Reshaping a minibinder against a LytTr domain protein

Target, from a LytTr DNA-binding domain-containing protein of Eubacteriales: MRIEKRQVEGQPLTVIIEYPEWNESVDSLVRKIGRMDLSFVGKTDEGSVNVSISDIYYIENVERKLFLYTKDEVFRFDGTMADIESRIYETGLVRISRTCIMNTGYLSQIRQIRNSHLEAVMENGEILIVSRKYLPDIKRIFKKEGL

Starting binder, 94 residues: NSNYEGLTPDERSRLRREEGQAAEFAFAVRILASLLVMATSEAEYREVLRALRALRAAVARALAATTDAELQRTFSSALAELDRMIREVERKLQ

Folding the sequences together gives this model.
Amino acid sequence: MRIEKRQVEGQPLTVIIEYPEWNESVDSLVRKIGRMDLSFVGKTDEGSVNVSISDIYYIENVERKLFLYTKDEVFRFDGTMADIESRIYETGLVRISRTCIMNTGYLSQIRQIRNSHLEAVMENGEILIVSRKYLPDIKRIFKKEGL
Amino acid sequence: NSNYEGLTPDERSRLRREEGQAAEFAFAVRILASLLVMATSEAEYREVLRALRALRAAVARALAATTDAELQRTFSSALAELDRMIREVERKLQ
Repeated sequence: MRIEKRQVEGQPLTVIIEYPEWNESVDSLVRKIGRMDLSFVGKTDEGSVNVSISDIYYIENVERKLFLYTKDEVFRFDGTMADIESRIYETGLVRISRTCIMNTGYLSQIRQIRNSHLEAVMENGEILIVSRKYLPDIKRIFKKEGL
Repeated sequence: NSNYEGLTPDERSRLRREEGQAAEFAFAVRILASLLVMATSEAEYREVLRALRALRAAVARALAATTDAELQRTFSSALAELDRMIREVERKLQ
């Protein structure tokens, strides 16, 4: 396998695969590369682990620290909200408040409570506050997923 | 799970596709219901209504195509929910 690197300013990270014929090895490589773009490095007391975006329910800033919430575990993310936002394009994750990014894949419902306040009810029963400031972005993502 | 016993490979593949389809429909219903809660204009309501009707047509086709009793119940339940949502939006647009 031959690997060539080319810097192209202003272009997104691009992987080009040239192959003599499509086969399982090529298909497996494409899938593996795709999964690498869909994860964050999470930290535990014992070290670093890759956390797949598909396993993340939501990401929350608590006391200036970012946490990745999965079904069973919480991981610390060593970076900024901006770092996360730059990578969640077309992933189904959407910012819903100043402190929270939600995975629409685990959403049970959006509900309105008193005075037009909104909540996101997650499939595991957790409730996340939805800020009206982020509604245009939320609607755009939902229309792309549902329309 | 025991629904796979005695099925040919082709029958298992079809059932898996239909189960995947049911999951996709459930997700679409939740997304459209959320868009309806967030809608604030006649244009948004009309956009959601159009999508609800399209999804209803797709669910109806899937119901007609499946022979699995559990999927028939799932698709029928989805149709009922979509009809309720469609009527709600139609009332708002009157």

The site lies toward the target's C-terminus. A helix presents the nonpolar L135, I138 and F142 alongside the charged K139, K143 and E145, with L147 just beyond it. Beside it lie a loop carrying T104, G105 and L107 and a strand carrying S108, I110 and R111. The binder lays its first helix across this surface and reaches the two lysines with its second.

All structures here are models, and every verdict on binding is a prediction drawn from them, not a measurement. Each variant is compared with the parent sequence, meaning the best design so far. Mutated residues always belong to the binder.

The first variant is L35Q/M38A. On the first helix, L35 rests against the target's K139, F142 and K143, while M38 nestles among L135, I138, K139 and F142 and makes a backbone hydrogen bond to K139. The variant ranks far lower, and the model cannot place it reliably. Stripping away so much nonpolar surface probably undermines the interface, though the two mutations cannot be separated here.

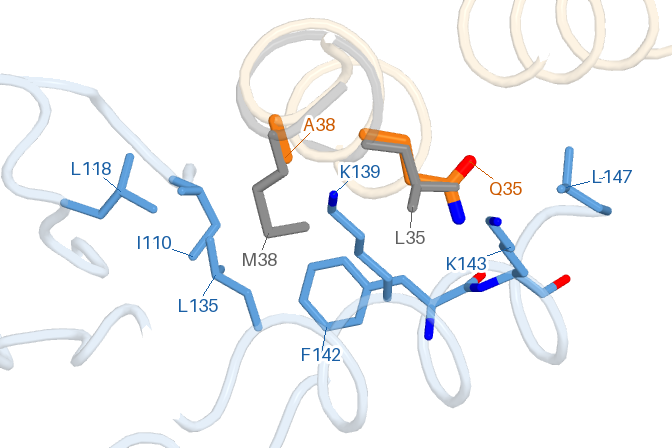
L35Q/M38A is overlaid on the parent's pose near target L135, K139, F142 and K143, with old side chains gray, new ones orange and target residues blue. These views use one predicted model apiece and draw its polar contacts as dashes; only those that persist from model to model count as bonds in the text.

M38S changes only the methionine that reaches toward target L135, I138 and F142. Computed binding goes down sharply, again without a trustworthy pose. Serine can still offer a backbone hydrogen bond, so the likely loss is the long, flexible side chain that fills this greasy patch.

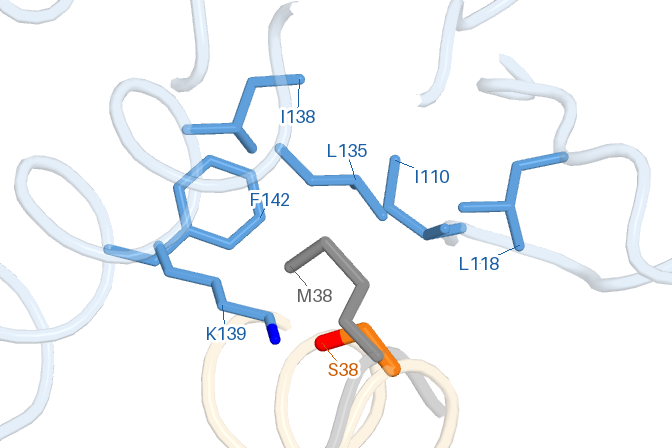
M38S is overlaid on the parent's pose beside target L135, I138, K139 and F142.

On the second helix, E47R replaces a glutamate that forms a salt bridge with target K143 and touches L147. It is predicted to destabilize the complex severely. The arginine finds no lasting partner and the binder shifts: its I31 and L35 meet target L147, but F27 leaves E145 and S34 leaves F142. A positive charge facing K143 plausibly turns attraction into repulsion.

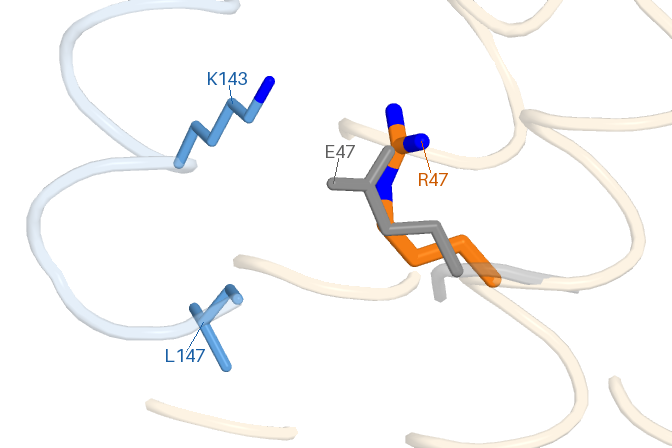
E47R is shown with target K143 and L147.

Next comes S34A/T40D. S34, in the first helix, touches target I110 and F142 and hydrogen-bonds to the I110 backbone, while T40, in the loop between the helices, only grazes K139. This variant ranks higher and becomes the parent sequence. A34 gives up the hydrogen bond but keeps both nonpolar neighbors, and D40 forms a salt bridge with K139. The gain could come from the new charge pair, from alanine's liking for helices and nonpolar surroundings, or from both.

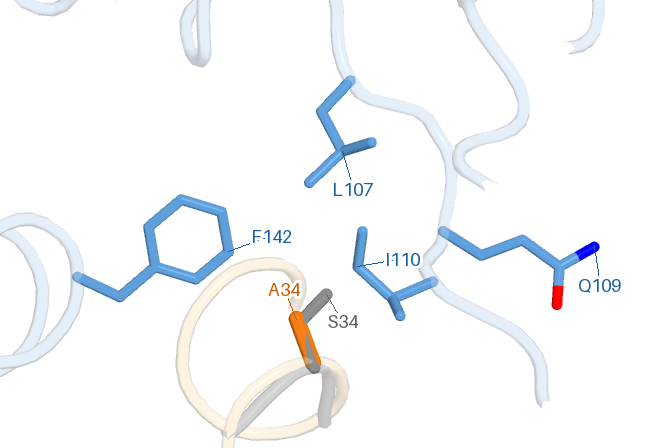
S34A is shown with target I110 and F142.

R30V alters a first-helix arginine that hydrogen-bonds to the backbone of target L107, lies against S108 and forms a salt bridge with E123. The mutation is predicted to be very harmful, and no dependable pose emerges. Valine can make neither polar interaction, which suggests that this parent relies on the arginine to hold that edge of the site.

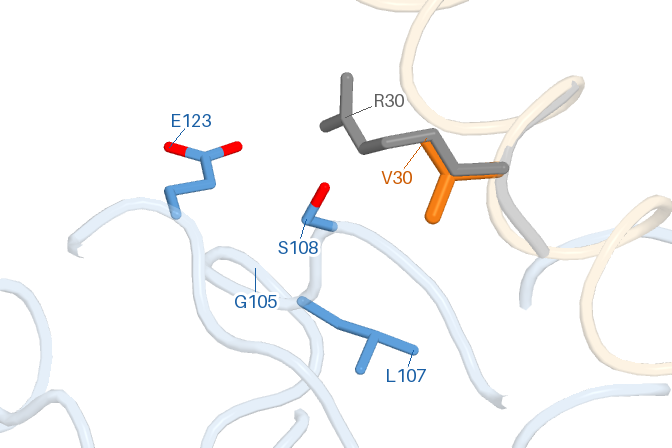
R30V is overlaid on the parent's pose near target L107, S108 and E123.

In L35I/M38F, the leucine that now touches target F142 and K143 changes along with the methionine beside L135 and I138. The pair ranks far lower, and its placement is uncertain. Both replacements are hydrophobic, so shape may be the problem: isoleucine branches close to the backbone, and a rigid ring cannot bend as methionine does.

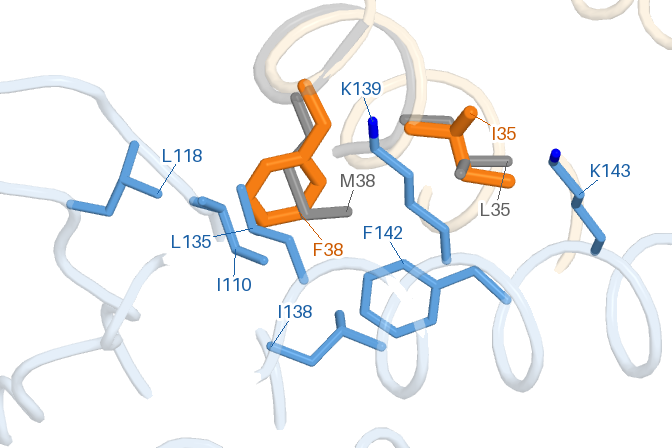
L35I/M38F is shown with target L135, I138, F142 and K143.

R30L/L35Y exchanges the arginine linked to target L107 and E123 and the leucine against F142 and K143. Computed binding falls steeply. L30 lies against L107 and S108 without the polar links, while Y35 touches K139 and K143 but misses F142. Either loss could matter, and a new contact between binder M38 and target I110 does not compensate.

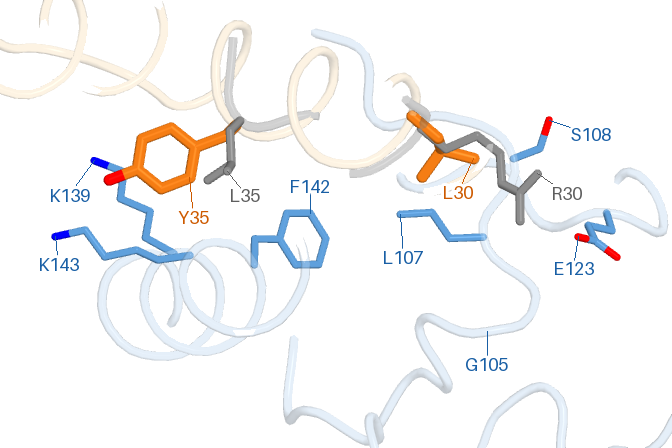
R30L/L35Y is shown with target L107, S108, E123, K139, F142 and K143.

R30S/D40E changes the same arginine, with its bonds to target L107 and E123, and lengthens the loop aspartate paired with K139. The variant ranks lower. E40 keeps the salt bridge, whereas S30 hardly reaches S108. That points to position 30 as the likelier cause, although the longer acid is not tested alone.

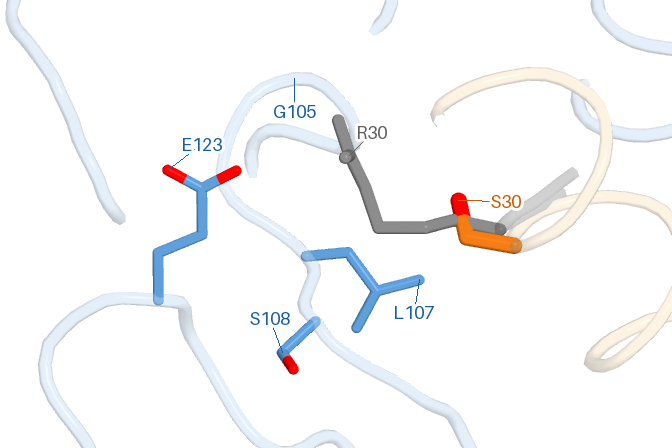
R30S is shown with target L107, S108 and E123.

A34Q puts a longer, polar side chain where alanine sits against target I110 and F142. It is predicted to destabilize the complex greatly. Q34 touches Q109 and F142 and restores a hydrogen bond to the I110 backbone. Elsewhere, however, binder R30 loses target S108 and E123, and binder E47 no longer lies against K143. Glutamine seems too large for this close approach, so a local bond comes at the expense of the wider fit.

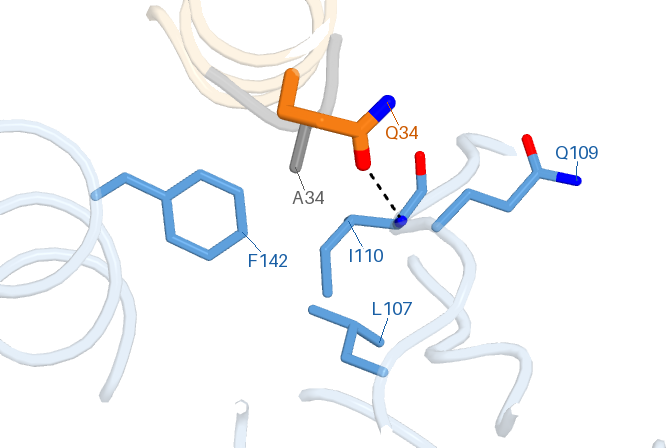
A34Q is shown with target Q109, I110 and F142.

F27R replaces a first-helix phenylalanine whose ring leans on target E145. Computed binding goes up, and the mutation joins the parent sequence. R27 forms a salt bridge with E145 and a hydrogen bond to the backbone of T104. Binder I31 also gains contact with E145, while E47 loses its packing against K143. An acid and an exposed backbone plausibly suit arginine better than an aromatic ring.

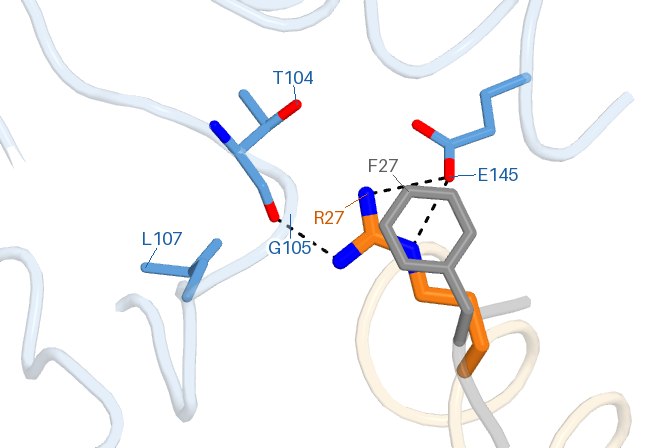
F27R is shown with target T104 and E145.

R27L/L35A changes that arginine, bonded to target T104 and E145, and the leucine now touching K139, F142, K143 and L147. The combination is predicted to be very harmful. L27 meets only G105, and A35 just brushes F142. On the second helix, E44 loses a salt bridge with target K143 and E47 loses L147. A polar anchor and nonpolar packing vanish together, and both may contribute.

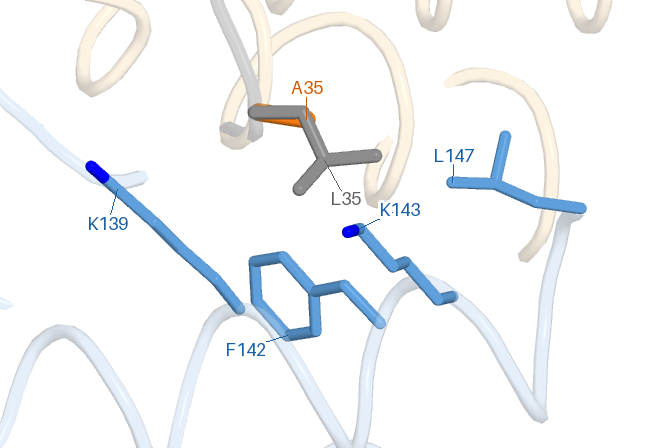
L35A is shown with target K139, F142, K143 and L147.

V37A/E44A trims a residue on each helix. V37 touches target I110 and R111, and E44 forms salt bridges with K139 and K143. The variant ranks far below the parent, with no reliable docked structure. Alanine is probably too short to cover the strand and cannot pair with lysine, but the share of each mutation is unknown.

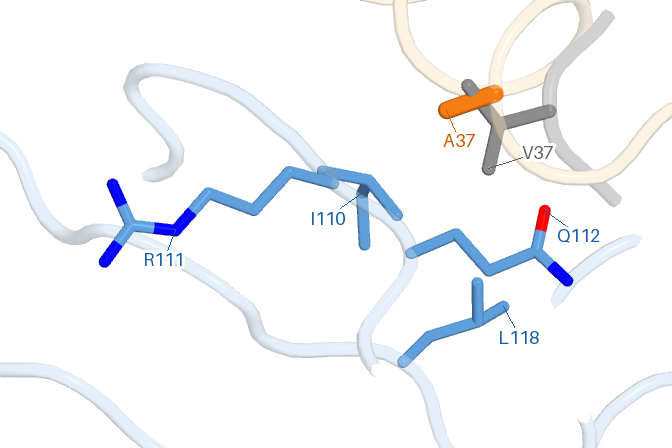
V37A is shown with target I110 and R111.

I31Y/V37R enlarges two first-helix residues, the isoleucine against target F142 and E145 and the valine against I110 and R111. A large drop in computed binding follows, and the model settles on no convincing arrangement. Tyrosine might crowd the target helix, and arginine might be repelled by R111, but without a pose these remain guesses.

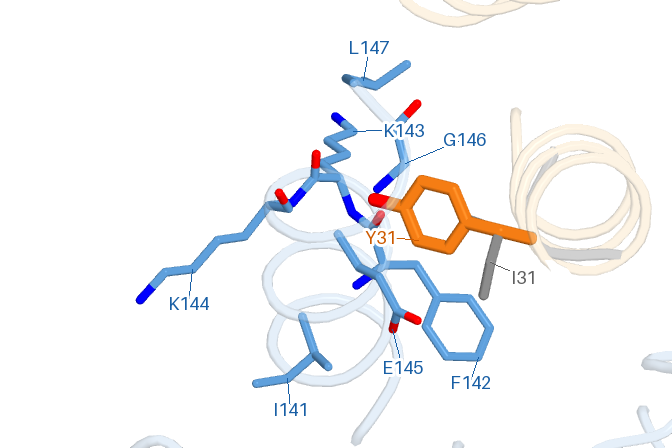
I31Y is overlaid on the parent's pose near target F142, E145 and G146.

L35F places an aromatic ring where leucine meets target K139, F142, K143 and L147. It ranks lower. F35 keeps all those neighbors, and binder L32 gains contact with L147, but binder E44 loses its salt bridge with K143. The bulkier ring may disturb that lysine, showing how a mutation can preserve its own contacts while costing one nearby.

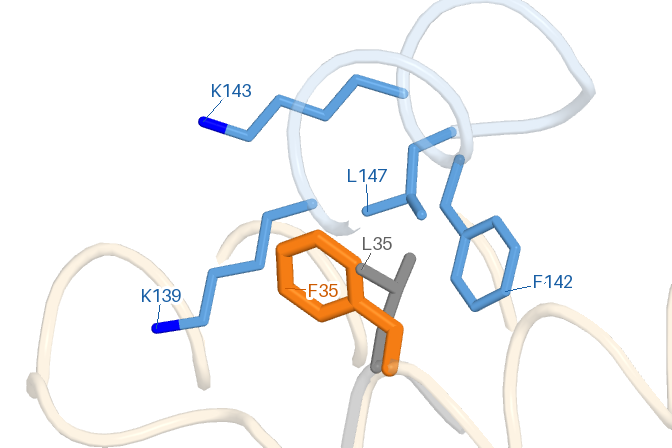
L35F is shown with target K139, F142, K143 and L147.

L35K/M38W changes the leucine between the target's lysines and the methionine beside L135, I138 and F142. The pair is predicted to destabilize the complex strongly, and the binder's position becomes uncertain. Lysine brings positive charge close to K139 and K143, and tryptophan may not fit the space methionine occupies. Either could account for the result.

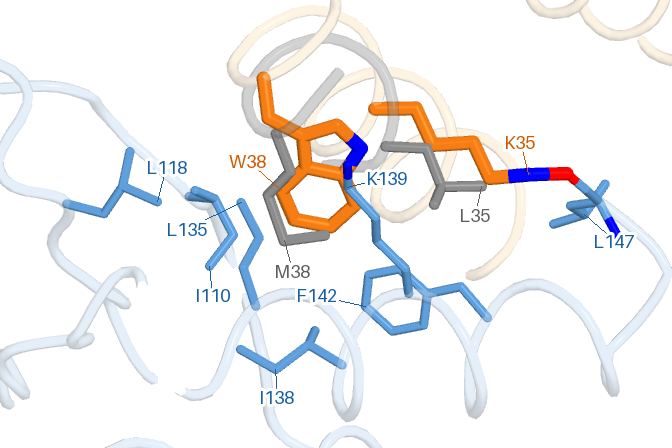
L35K/M38W is shown with target L135, I138, K139 and F142.

E44F replaces the second-helix glutamate that bridges target K139 and K143. Computed binding goes down a long way. F44 touches both lysines but can form a salt bridge with neither. Because this mutation is made alone, it is good evidence that the position needs charge and that covering the lysines is not enough.

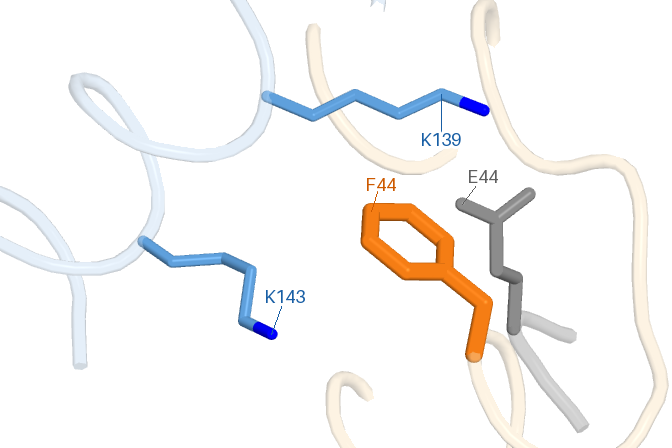
E44F is shown with target K139 and K143.

I31N/E47A alters the isoleucine against target F142 and E145 and the glutamate that pairs with K143 and touches L147. It ranks much lower. N31 retains only F142, A47 has no consistent partner, and binder E44 also loses its bridge to K143. Binder R30 picks up target T104 and L107, but this apparently cannot offset the lost charge pairing and the more polar residue beside F142.

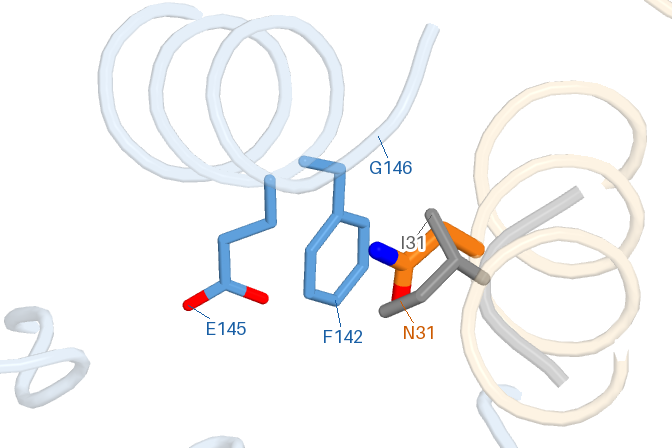
I31N is shown with target F142, E145 and G146.

R30V is now made in the parent carrying F27R/S34A/T40D. Here R30 lies against target S108 and forms a salt bridge with E123, with no hydrogen bond to L107. The mutation is predicted to be helpful and is kept. V30 gives up those contacts and settles against L107. The same mutation ranked far lower earlier, and the two parents differ only by F27R. A reasonable inference is that R27, bonded to T104 and E145, now secures this end of the helix and frees position 30 for a small nonpolar contact. A mutation rejected in one background can be worth retesting in another.

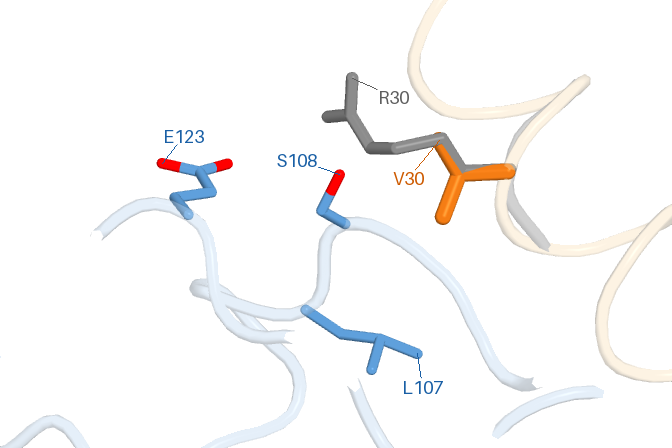
R30V is shown with target L107, S108 and E123.

The best design overall is F27R/R30V/S34A/T40D. It ranks far higher than the starting binder, and its interface is modeled with confidence.

Final sequence: NSNYEGLTPDERSRLRREEGQAAEFARAVVILAALLVMADSEAEYREVLRALRALRAAVARALAATTDAELQRTFSSALAELDRMIREVERKLQ

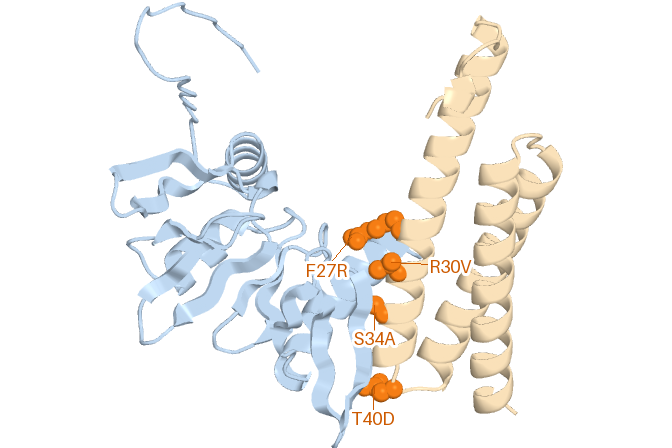
The whole final complex shows the target in pale blue and the binder in pale orange, with side chains that differ from the start as orange spheres.

Against this target, the predictions favor a closely fitted nonpolar center with charged partners around it. In the center, they favor methionine at binder position 38 for target L135, I138 and F142, leucine at 35 for F142, K143 and L147, and a small residue such as alanine at 34 against I110. Binder I31 and V37 complete this surface, although they were changed only alongside other residues and their individual importance is less certain.

Around the center, the predictions favor acids at binder positions 44 and 47 for the target's K139 and K143, and they accommodate another at 40, whose benefit was not separated from S34A. At the other end, they favor arginine at 27 for target E145 and the T104 backbone, with valine at 30 against L107 once that arginine is present. They disfavor shrinking M38, adding bulk at 34 or 35, putting neutral or positive residues in place of the second helix's acids, and removing R30 before R27 is in place.